# Shaping a nanobody against a bacterial GIY-YIG nuclease

The surface we are looking at combines a short hairpin of strands and loop with a helical stretch near the end of the chain. It belongs to a bacterial GIY-YIG nuclease family protein, and our binder is a nanobody. Nothing here has been made or assayed; structures and outcomes alike are computed.

Target: MYYVYILQSKKNQSLYIGYTTDIEKRLTEHNSGKSQATRPFRPYELIYYEAFVNMKDAKSREEYLKSGWGRRTINKMLKNYFL

Starting nanobody: QVQLQESGGGLVAAGGSLRLSCAASGNISSIRIMGWYRQAPGKERELVASILSPRSIVYADSVKGRFTISRDNAKNTVYLAMASLKPEDTAVYYCAARTVFESPSSTSSEELYLYWGQGTQVTVSS

In silico complex, binder last:
Amino acid sequence: MYYVYILQSKKNQSLYIGYTTDIEKRLTEHNSGKSQATRPFRPYELIYYEAFVNMKDAKSREEYLKSGWGRRTINKMLKNYFL
Amino acid sequence: QVQLQESGGGLVAAGGSLRLSCAASGNISSIRIMGWYRQAPGKERELVASILSPRSIVYADSVKGRFTISRDNAKNTVYLAMASLKPEDTAVYYCAARTVFESPSSTSSEELYLYWGQGTQVTVSS
Repeated sequence: MYYVYILQSKKNQSLYIGYTTDIEKRLTEHNSGKSQATRPFRPYELIYYEAFVNMKDAKSREEYLKSGWGRRTINKMLKNYFL
Repeated sequence: QVQLQESGGGLVAAGGSLRLSCAASGNISSIRIMGWYRQAPGKERELVASILSPRSIVYADSVKGRFTISRDNAKNTVYLAMASLKPEDTAVYYCAARTVFESPSSTSSEELYLYWGQGTQVTVSS
């Protein structure tokens, strides 16, 4: 399975969107400081993920969620979490 | 095109209380995080508190247990209840608002705030 996930920083409340084949391992890598993009604002919490059987579909979804239209989608699908 | 209007600042004796309000208006549909920063003369602007939801609130260590941030989503208003005020809390307090999304070029959380109020003075006399 191929995963697209959303983390939230406990330090500055910002979201991070990523792709992985192993969510638990990847979250551990982020929180241990192995990723430059997430290192300054650790720790992170997993708040959402989607699973795909096809890698290209997962990568396309990651790209979409990082786009301006994807931001609108995130605001709608996580509406209650943000309230 | 988001406007932030602060109110509630003023002069108060040490040990006293104030409540700041910040009302957001305009194109606010993407604004998810609101907060308060403060700047004392000759010092850098610093985070006081920020709120996404009742379950996601950040406080500066210097105000924990004394200040409470809250939000009324129906009024698009954020509040800062300040208790047990000290002279060290004297500053201009700024309301700020942002999305939940990071900018690739940002190196600090302050840089992610897109909109700022004009500031309201809080003065705590000894």

Numbering runs sequentially along each chain, without an antibody scheme. The nanobody's CDR2 meets the target's Gln13 and Phe82, while CDR1 reaches Gln13, Asn75 and Phe82. CDR3 runs along target residues Asn12 to Leu15 and on to Arg71 and Ile74. Every mutation is in the nanobody, and each candidate is compared with the working design, the best so far.

## Candidate 1

I33V + S56R gives a large predicted loss. Originally, Ile33 in CDR1 rests against the target's Gln13, and Ser56 in CDR2 hydrogen-bonds to it through backbone and side chain. The candidate has no reliable pose, so we cannot read its contacts, but both mutations alter the glutamine's surroundings.

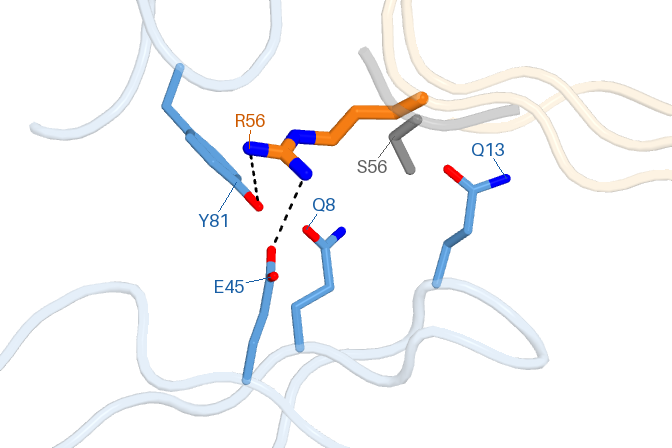
S56R near target Gln8, Gln13 and Tyr81, with the old side chain gray, the new one orange and the target's residues blue. In every panel, a dashed line is a polar contact in that particular model; only those that persist from model to model count as bonds in the text.

## Candidate 2

R32S + S53F also brings a large predicted loss, with no dependable placement. Arg32 in CDR1 hydrogen-bonds to the target's Asn75 and lies against Phe82, a reach serine probably cannot match. Ser53 in CDR2 only grazes target residues Tyr81 to Leu83, though a ring there might crowd them.

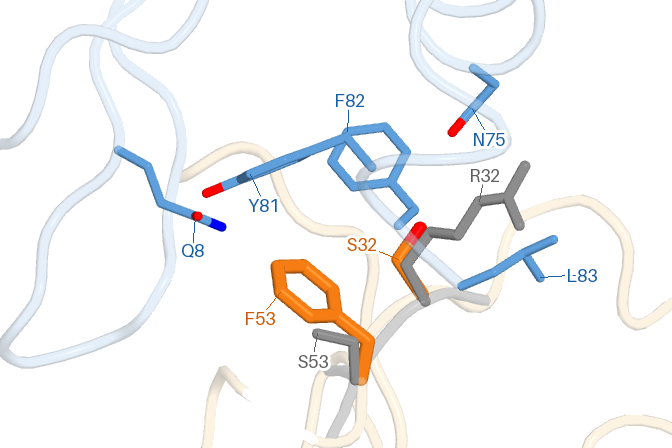
R32S + S53F on the earlier pose, near target Asn75, Tyr81 and Phe82.

## Candidate 3

With I33K + F101D, the predicted loss is large and the pose uncertain. Phe101 in CDR3 sits against the target's Leu15, Ile74 and Arg71, a largely greasy patch that should suit aspartate poorly. Lysine meanwhile puts a charge beside the target's Gln13, so either mutation could be responsible.

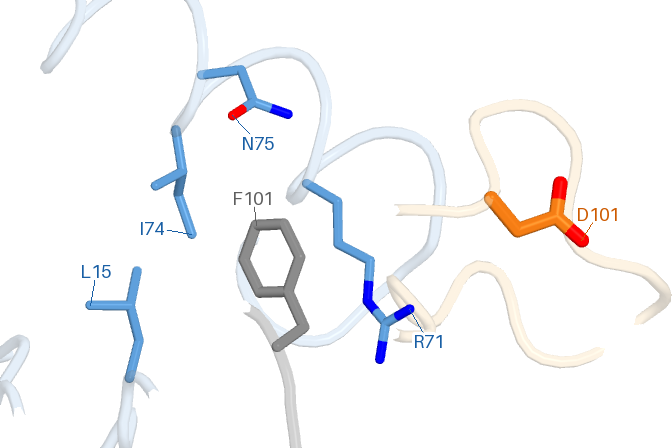
F101D on the earlier pose, near target Leu15, Arg71 and Ile74.

## Candidate 4

V100W alone produces a large predicted loss. Val100 in CDR3 pairs backbone to backbone with the target's Leu15 and nestles against Leu15 and Phe82. Tryptophan yields no convincing pose, probably because its bulk forces those backbones apart.

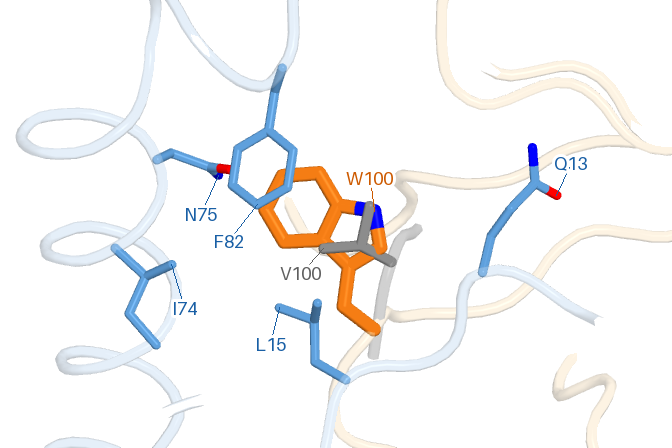
V100W near target Leu15, Ile74 and Phe82.

## Candidate 5

For L52R + S56W we see a large predicted loss and no settled pose. Leu52 in CDR2 offers a nonpolar surface to the target's Phe82, and Ser56 bonds to Gln13. Charge at the first site or bulk at the second could disrupt the fit.

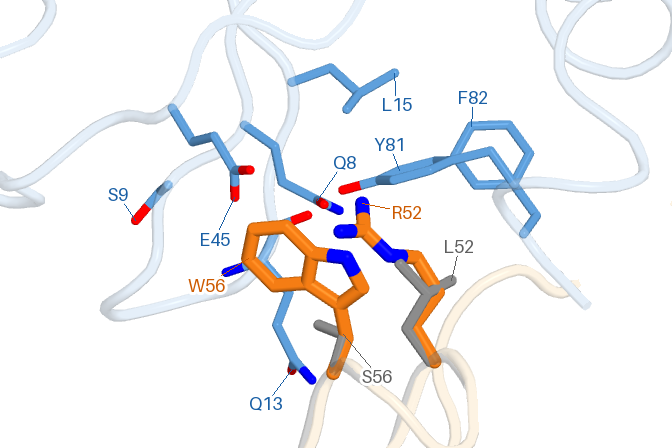
L52R + S56W on the earlier pose, near target Gln13 and Phe82.

## Candidate 6

S56E by itself gives a large predicted loss, leaving the nanobody without a clear placement. This isolates position 56. Glutamate can form hydrogen bonds, but like arginine and tryptophan it may simply be too big to hold the target's Gln13 as closely as serine does.

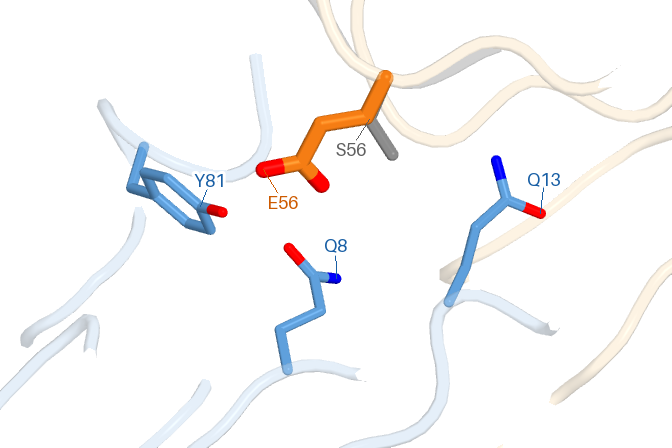
S56E on the earlier pose, near target Gln8, Gln13 and Tyr81.

## Candidate 7

S50Q + L52S comes out as a large predicted loss, with no trustworthy pose. Ser50 in CDR2 is the other serine bonding to the target's Gln13, and glutamine may overshoot that partner. Shrinking Leu52 would also uncover part of the target's Phe82.

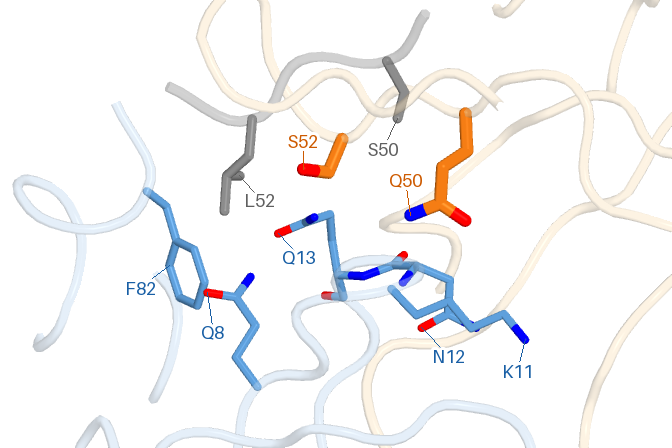
S50Q + L52S near target Gln13 and Phe82.

## Candidate 8

V58T causes a large predicted loss. Val58 in CDR2 leans on the target's Gln13, and threonine keeps its shape while trading a methyl for a hydroxyl. No reliable pose emerges, which suggests that nonpolar character matters here even beside a polar partner.

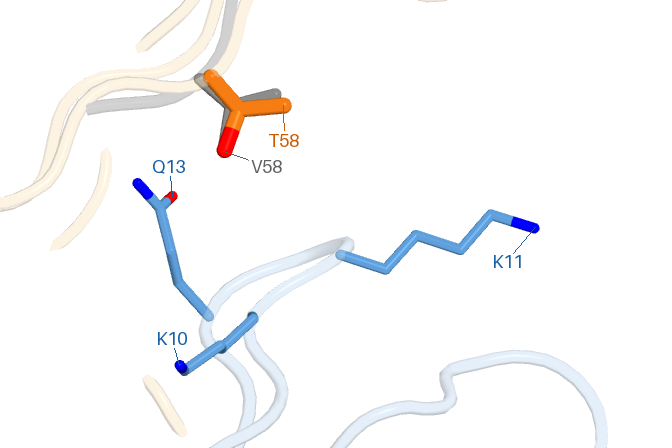
V58T near target Lys10, Lys11 and Gln13.

## Candidate 9

From S53E + S109L comes a large predicted loss and an unresolved pose. Ser109 in CDR3 hydrogen-bonds to the target's Asn12, which leucine's side chain cannot do. Glutamate also brings charge near the end of the target chain, and we cannot separate the two effects.

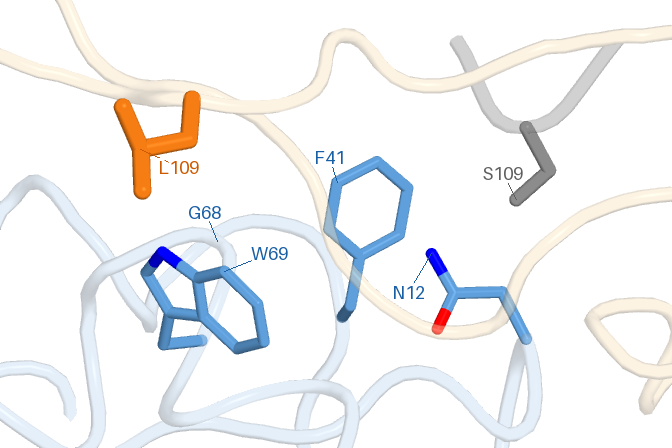
S109L on the earlier pose, near target Asn12 and Phe41.

## Candidate 10

S56K + I57L registers a large predicted loss, again without a credible pose. Ile57 in CDR2 only brushes the target's Gln13. Lysine is the likelier cause, since it is another long replacement for closely bonded Ser56.

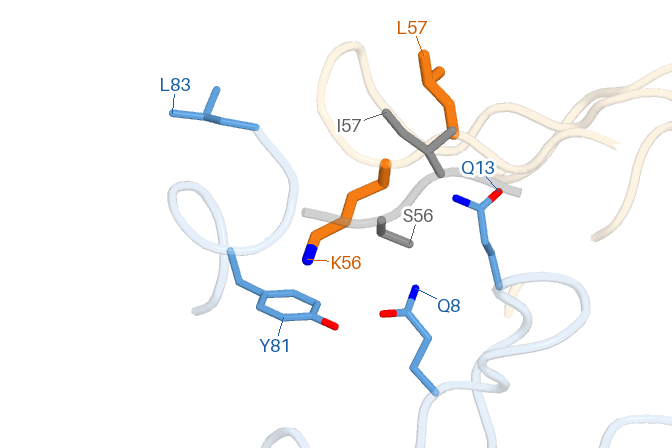
S56K + I57L near target Gln13 and Tyr81.

## Candidate 11

I28T + E110Q delivers a predicted gain and becomes the working design. Neither position 28 in CDR1 nor position 110 in CDR3 keeps steady contact with the target, before or after. The pair removes a greasy side chain and a negative charge, but the contacts do not explain the result.

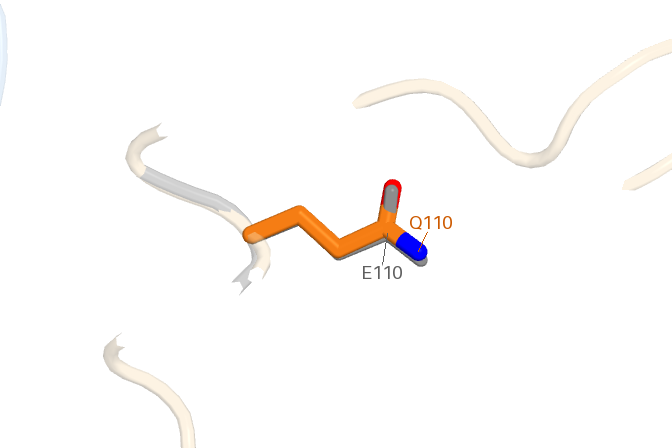
E110Q, with no target residue close enough to draw.

## Candidate 12

E102R leads to a predicted loss. Glu102 in CDR3 lies against the target's Ser14, whereas arginine hydrogen-bonds to the backbone of the target's Ala37. That new bond apparently fails to compensate for the lost packing or the reversed charge.

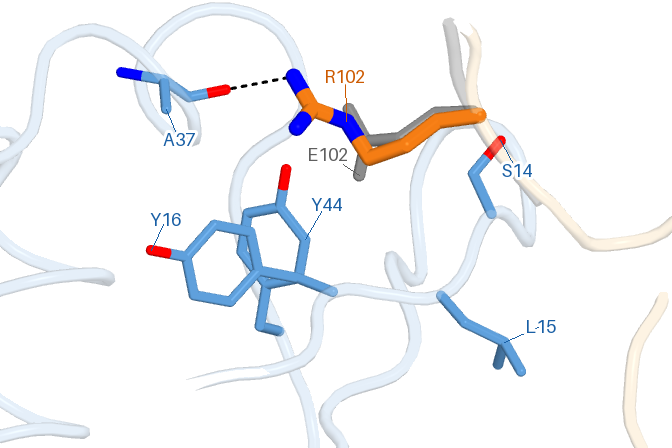
E102R near target Ser14, Tyr16 and Ala37.

## Candidate 13

With S50N + R98Y comes a large predicted loss and no firm placement. Arg98 in CDR3 hydrogen-bonds to the target's Asn12 backbone and Ser14, a bridge that rigid tyrosine is unlikely to reproduce. Asparagine may also disturb the bonds from position 50 to the target's Gln13.

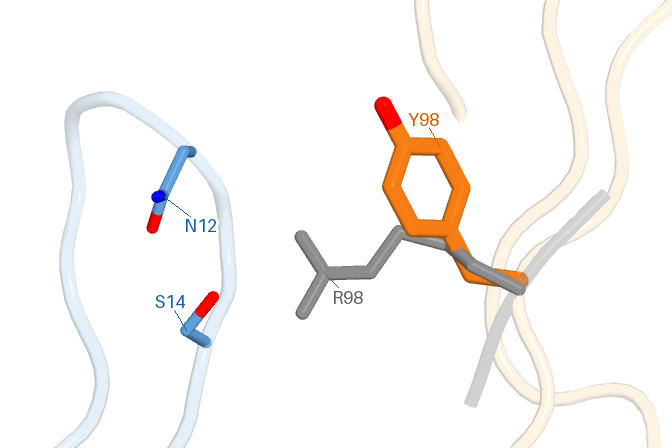
R98Y on the earlier pose, near target Asn12 and Ser14.

## Candidate 14

V58N + L112D shows a large predicted loss, and its pose is uncertain. Leu112 in CDR3 only skims the target's Asn12 and Ser14. Asparagine, like threonine earlier, makes position 58 polar beside the target's Gln13, though the aspartate may contribute too.

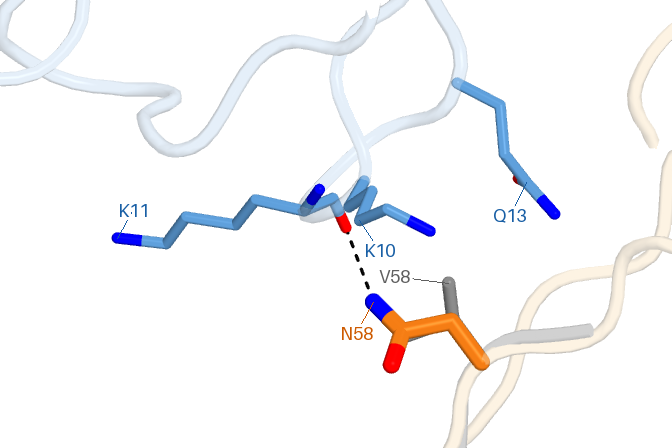
V58N near target Lys10, Lys11 and Gln13.

## Candidate 15

S53N + S108N earns a predicted gain, and we carry both forward. Where Ser53 made only glancing contact, asparagine hydrogen-bonds to the target's Tyr81 backbone and rests on Leu83. Position 108 in CDR3 gives up a faint contact with the target's Phe41. The neutral amide at 53 is a plausible source of the gain, but it is never tried alone.

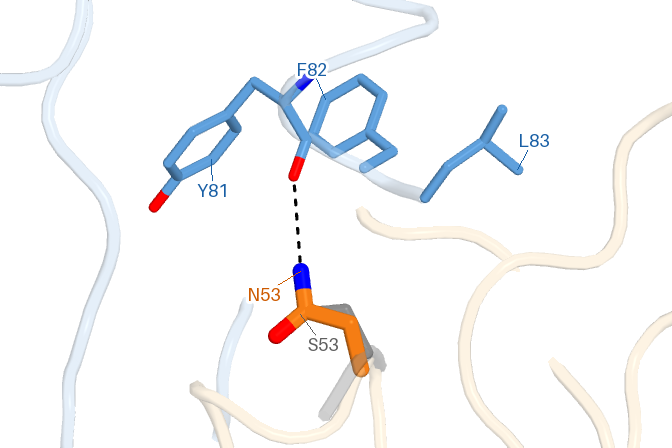
S53N near target Tyr81, Phe82 and Leu83.

## Candidate 16

S105G yields a predicted gain and joins the working design. Ser105 in CDR3 hydrogen-bonds to the target's Gly68 backbone and touches Arg71, while glycine keeps no steady contact. Lost contacts do not explain a gain; perhaps the added flexibility lets the loop settle more comfortably.

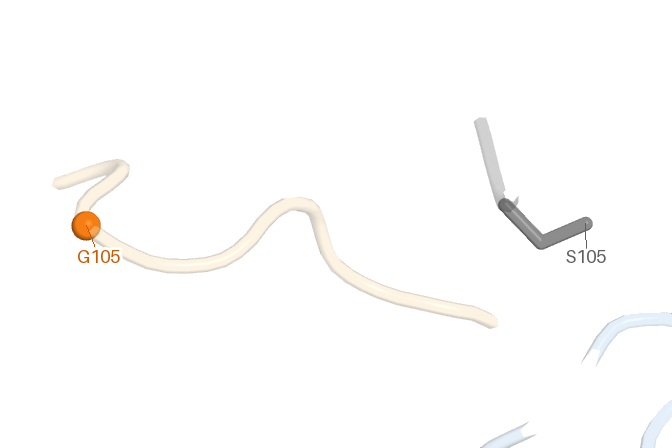
S105G on the new pose, with no target residue close enough to draw.

## Candidate 17

S106R + L112N results in a predicted loss. These CDR3 positions lose only light contacts, 106 with the target's Phe41 and 112 with Asn12 and Ser14. Elsewhere, however, Phe101 leaves the target's Asn75, Glu102 loses a backbone bond to Arg71, and Ser109 loses its bond to Asn12. The pair seems to shift the wider loop.

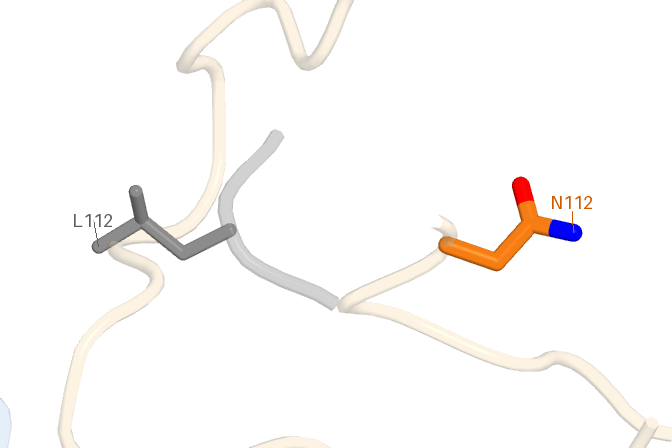
L112N on the new pose, with no target residue close enough to draw.

## Candidate 18

I33V on its own gives a predicted loss. Valine still touches the target's Gln13, but Ser56 loses a hydrogen bond to that residue and Val58 loses its packing. New contacts, Leu52 with the target's Gln13 and Thr107 with Pro40, do not make up for this. Isoleucine's extra carbon may help position the glutamine.

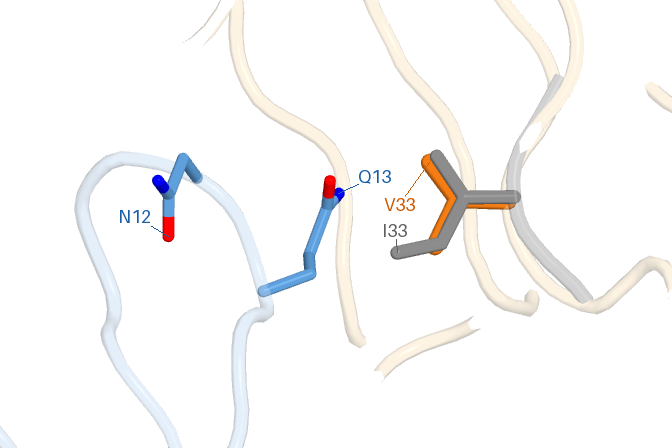
I33V near target Asn12 and Gln13.

## Candidate 19

I33V + L52D ends in a large predicted loss, with no reliable pose. I33V alone costs less on the same working design, so the extra damage points to aspartate. Like arginine and serine, it probably makes a poor substitute for leucine against the target's Phe82.

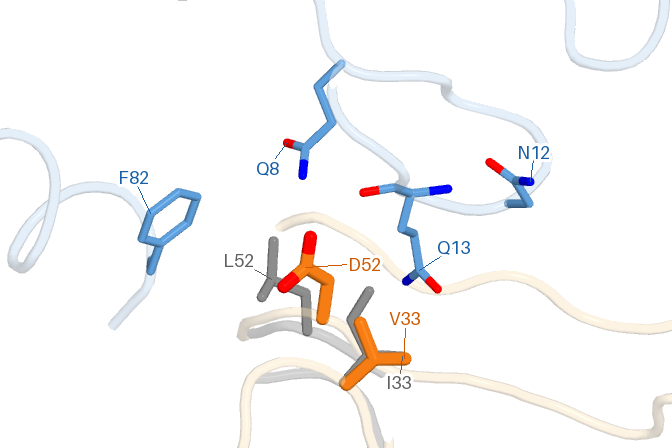
I33V + L52D on the earlier pose, near target Gln13 and Phe82.

## What this target asks of a binder

The best design is candidate 16, carrying I28T + S53N + S105G + S108N + E110Q. It shows a large predicted gain over the start, with moderate confidence in the modelled interface.

Final nanobody: QVQLQESGGGLVAAGGSLRLSCAASGNTSSIRIMGWYRQAPGKERELVASILNPRSIVYADSVKGRFTISRDNAKNTVYLAMASLKPEDTAVYYCAARTVFESPGSTNSQELYLYWGQGTQVTVSS

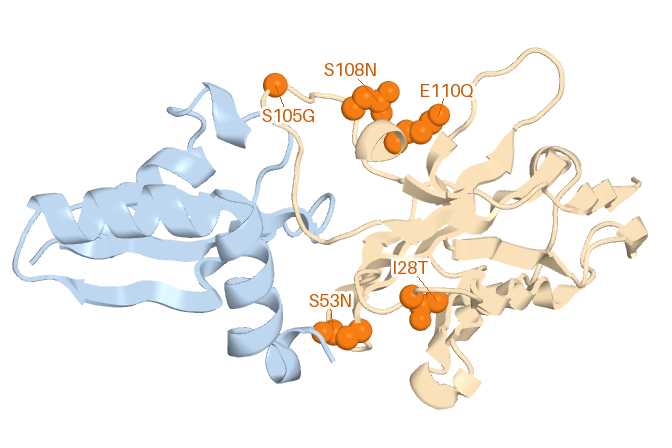
The final complex, with the target pale blue, the nanobody pale orange and side chains that differ from the start as orange spheres.

The predictions favor a close fit around the target's Gln13, with small hydrogen-bonding serines at binder positions 50 and 56 and nonpolar Ile33 and Val58. On the greasy patch formed by the target's Leu15, Ile74 and Phe82, they favor Leu52, a compact Val100 and an aromatic Phe101.

Around this core, the preferred model has Arg32 bonding to the target's Asn75, Arg98 to Asn12 and Ser14, and Ser109 to Asn12. The binder's Asn53 and Arg55 engage the target backbone at Tyr81, with Asn53 also reaching Phe82. Several of these preferences rest on paired mutations and remain tentative.

The predictions argue against larger side chains at 50, 56 and 100, polar ones at 52 and 58, trimming Ile33, and arginine at 102. They favor keeping the core intact and adjusting its edges, with a neutral amide at 53 and glycine at 105.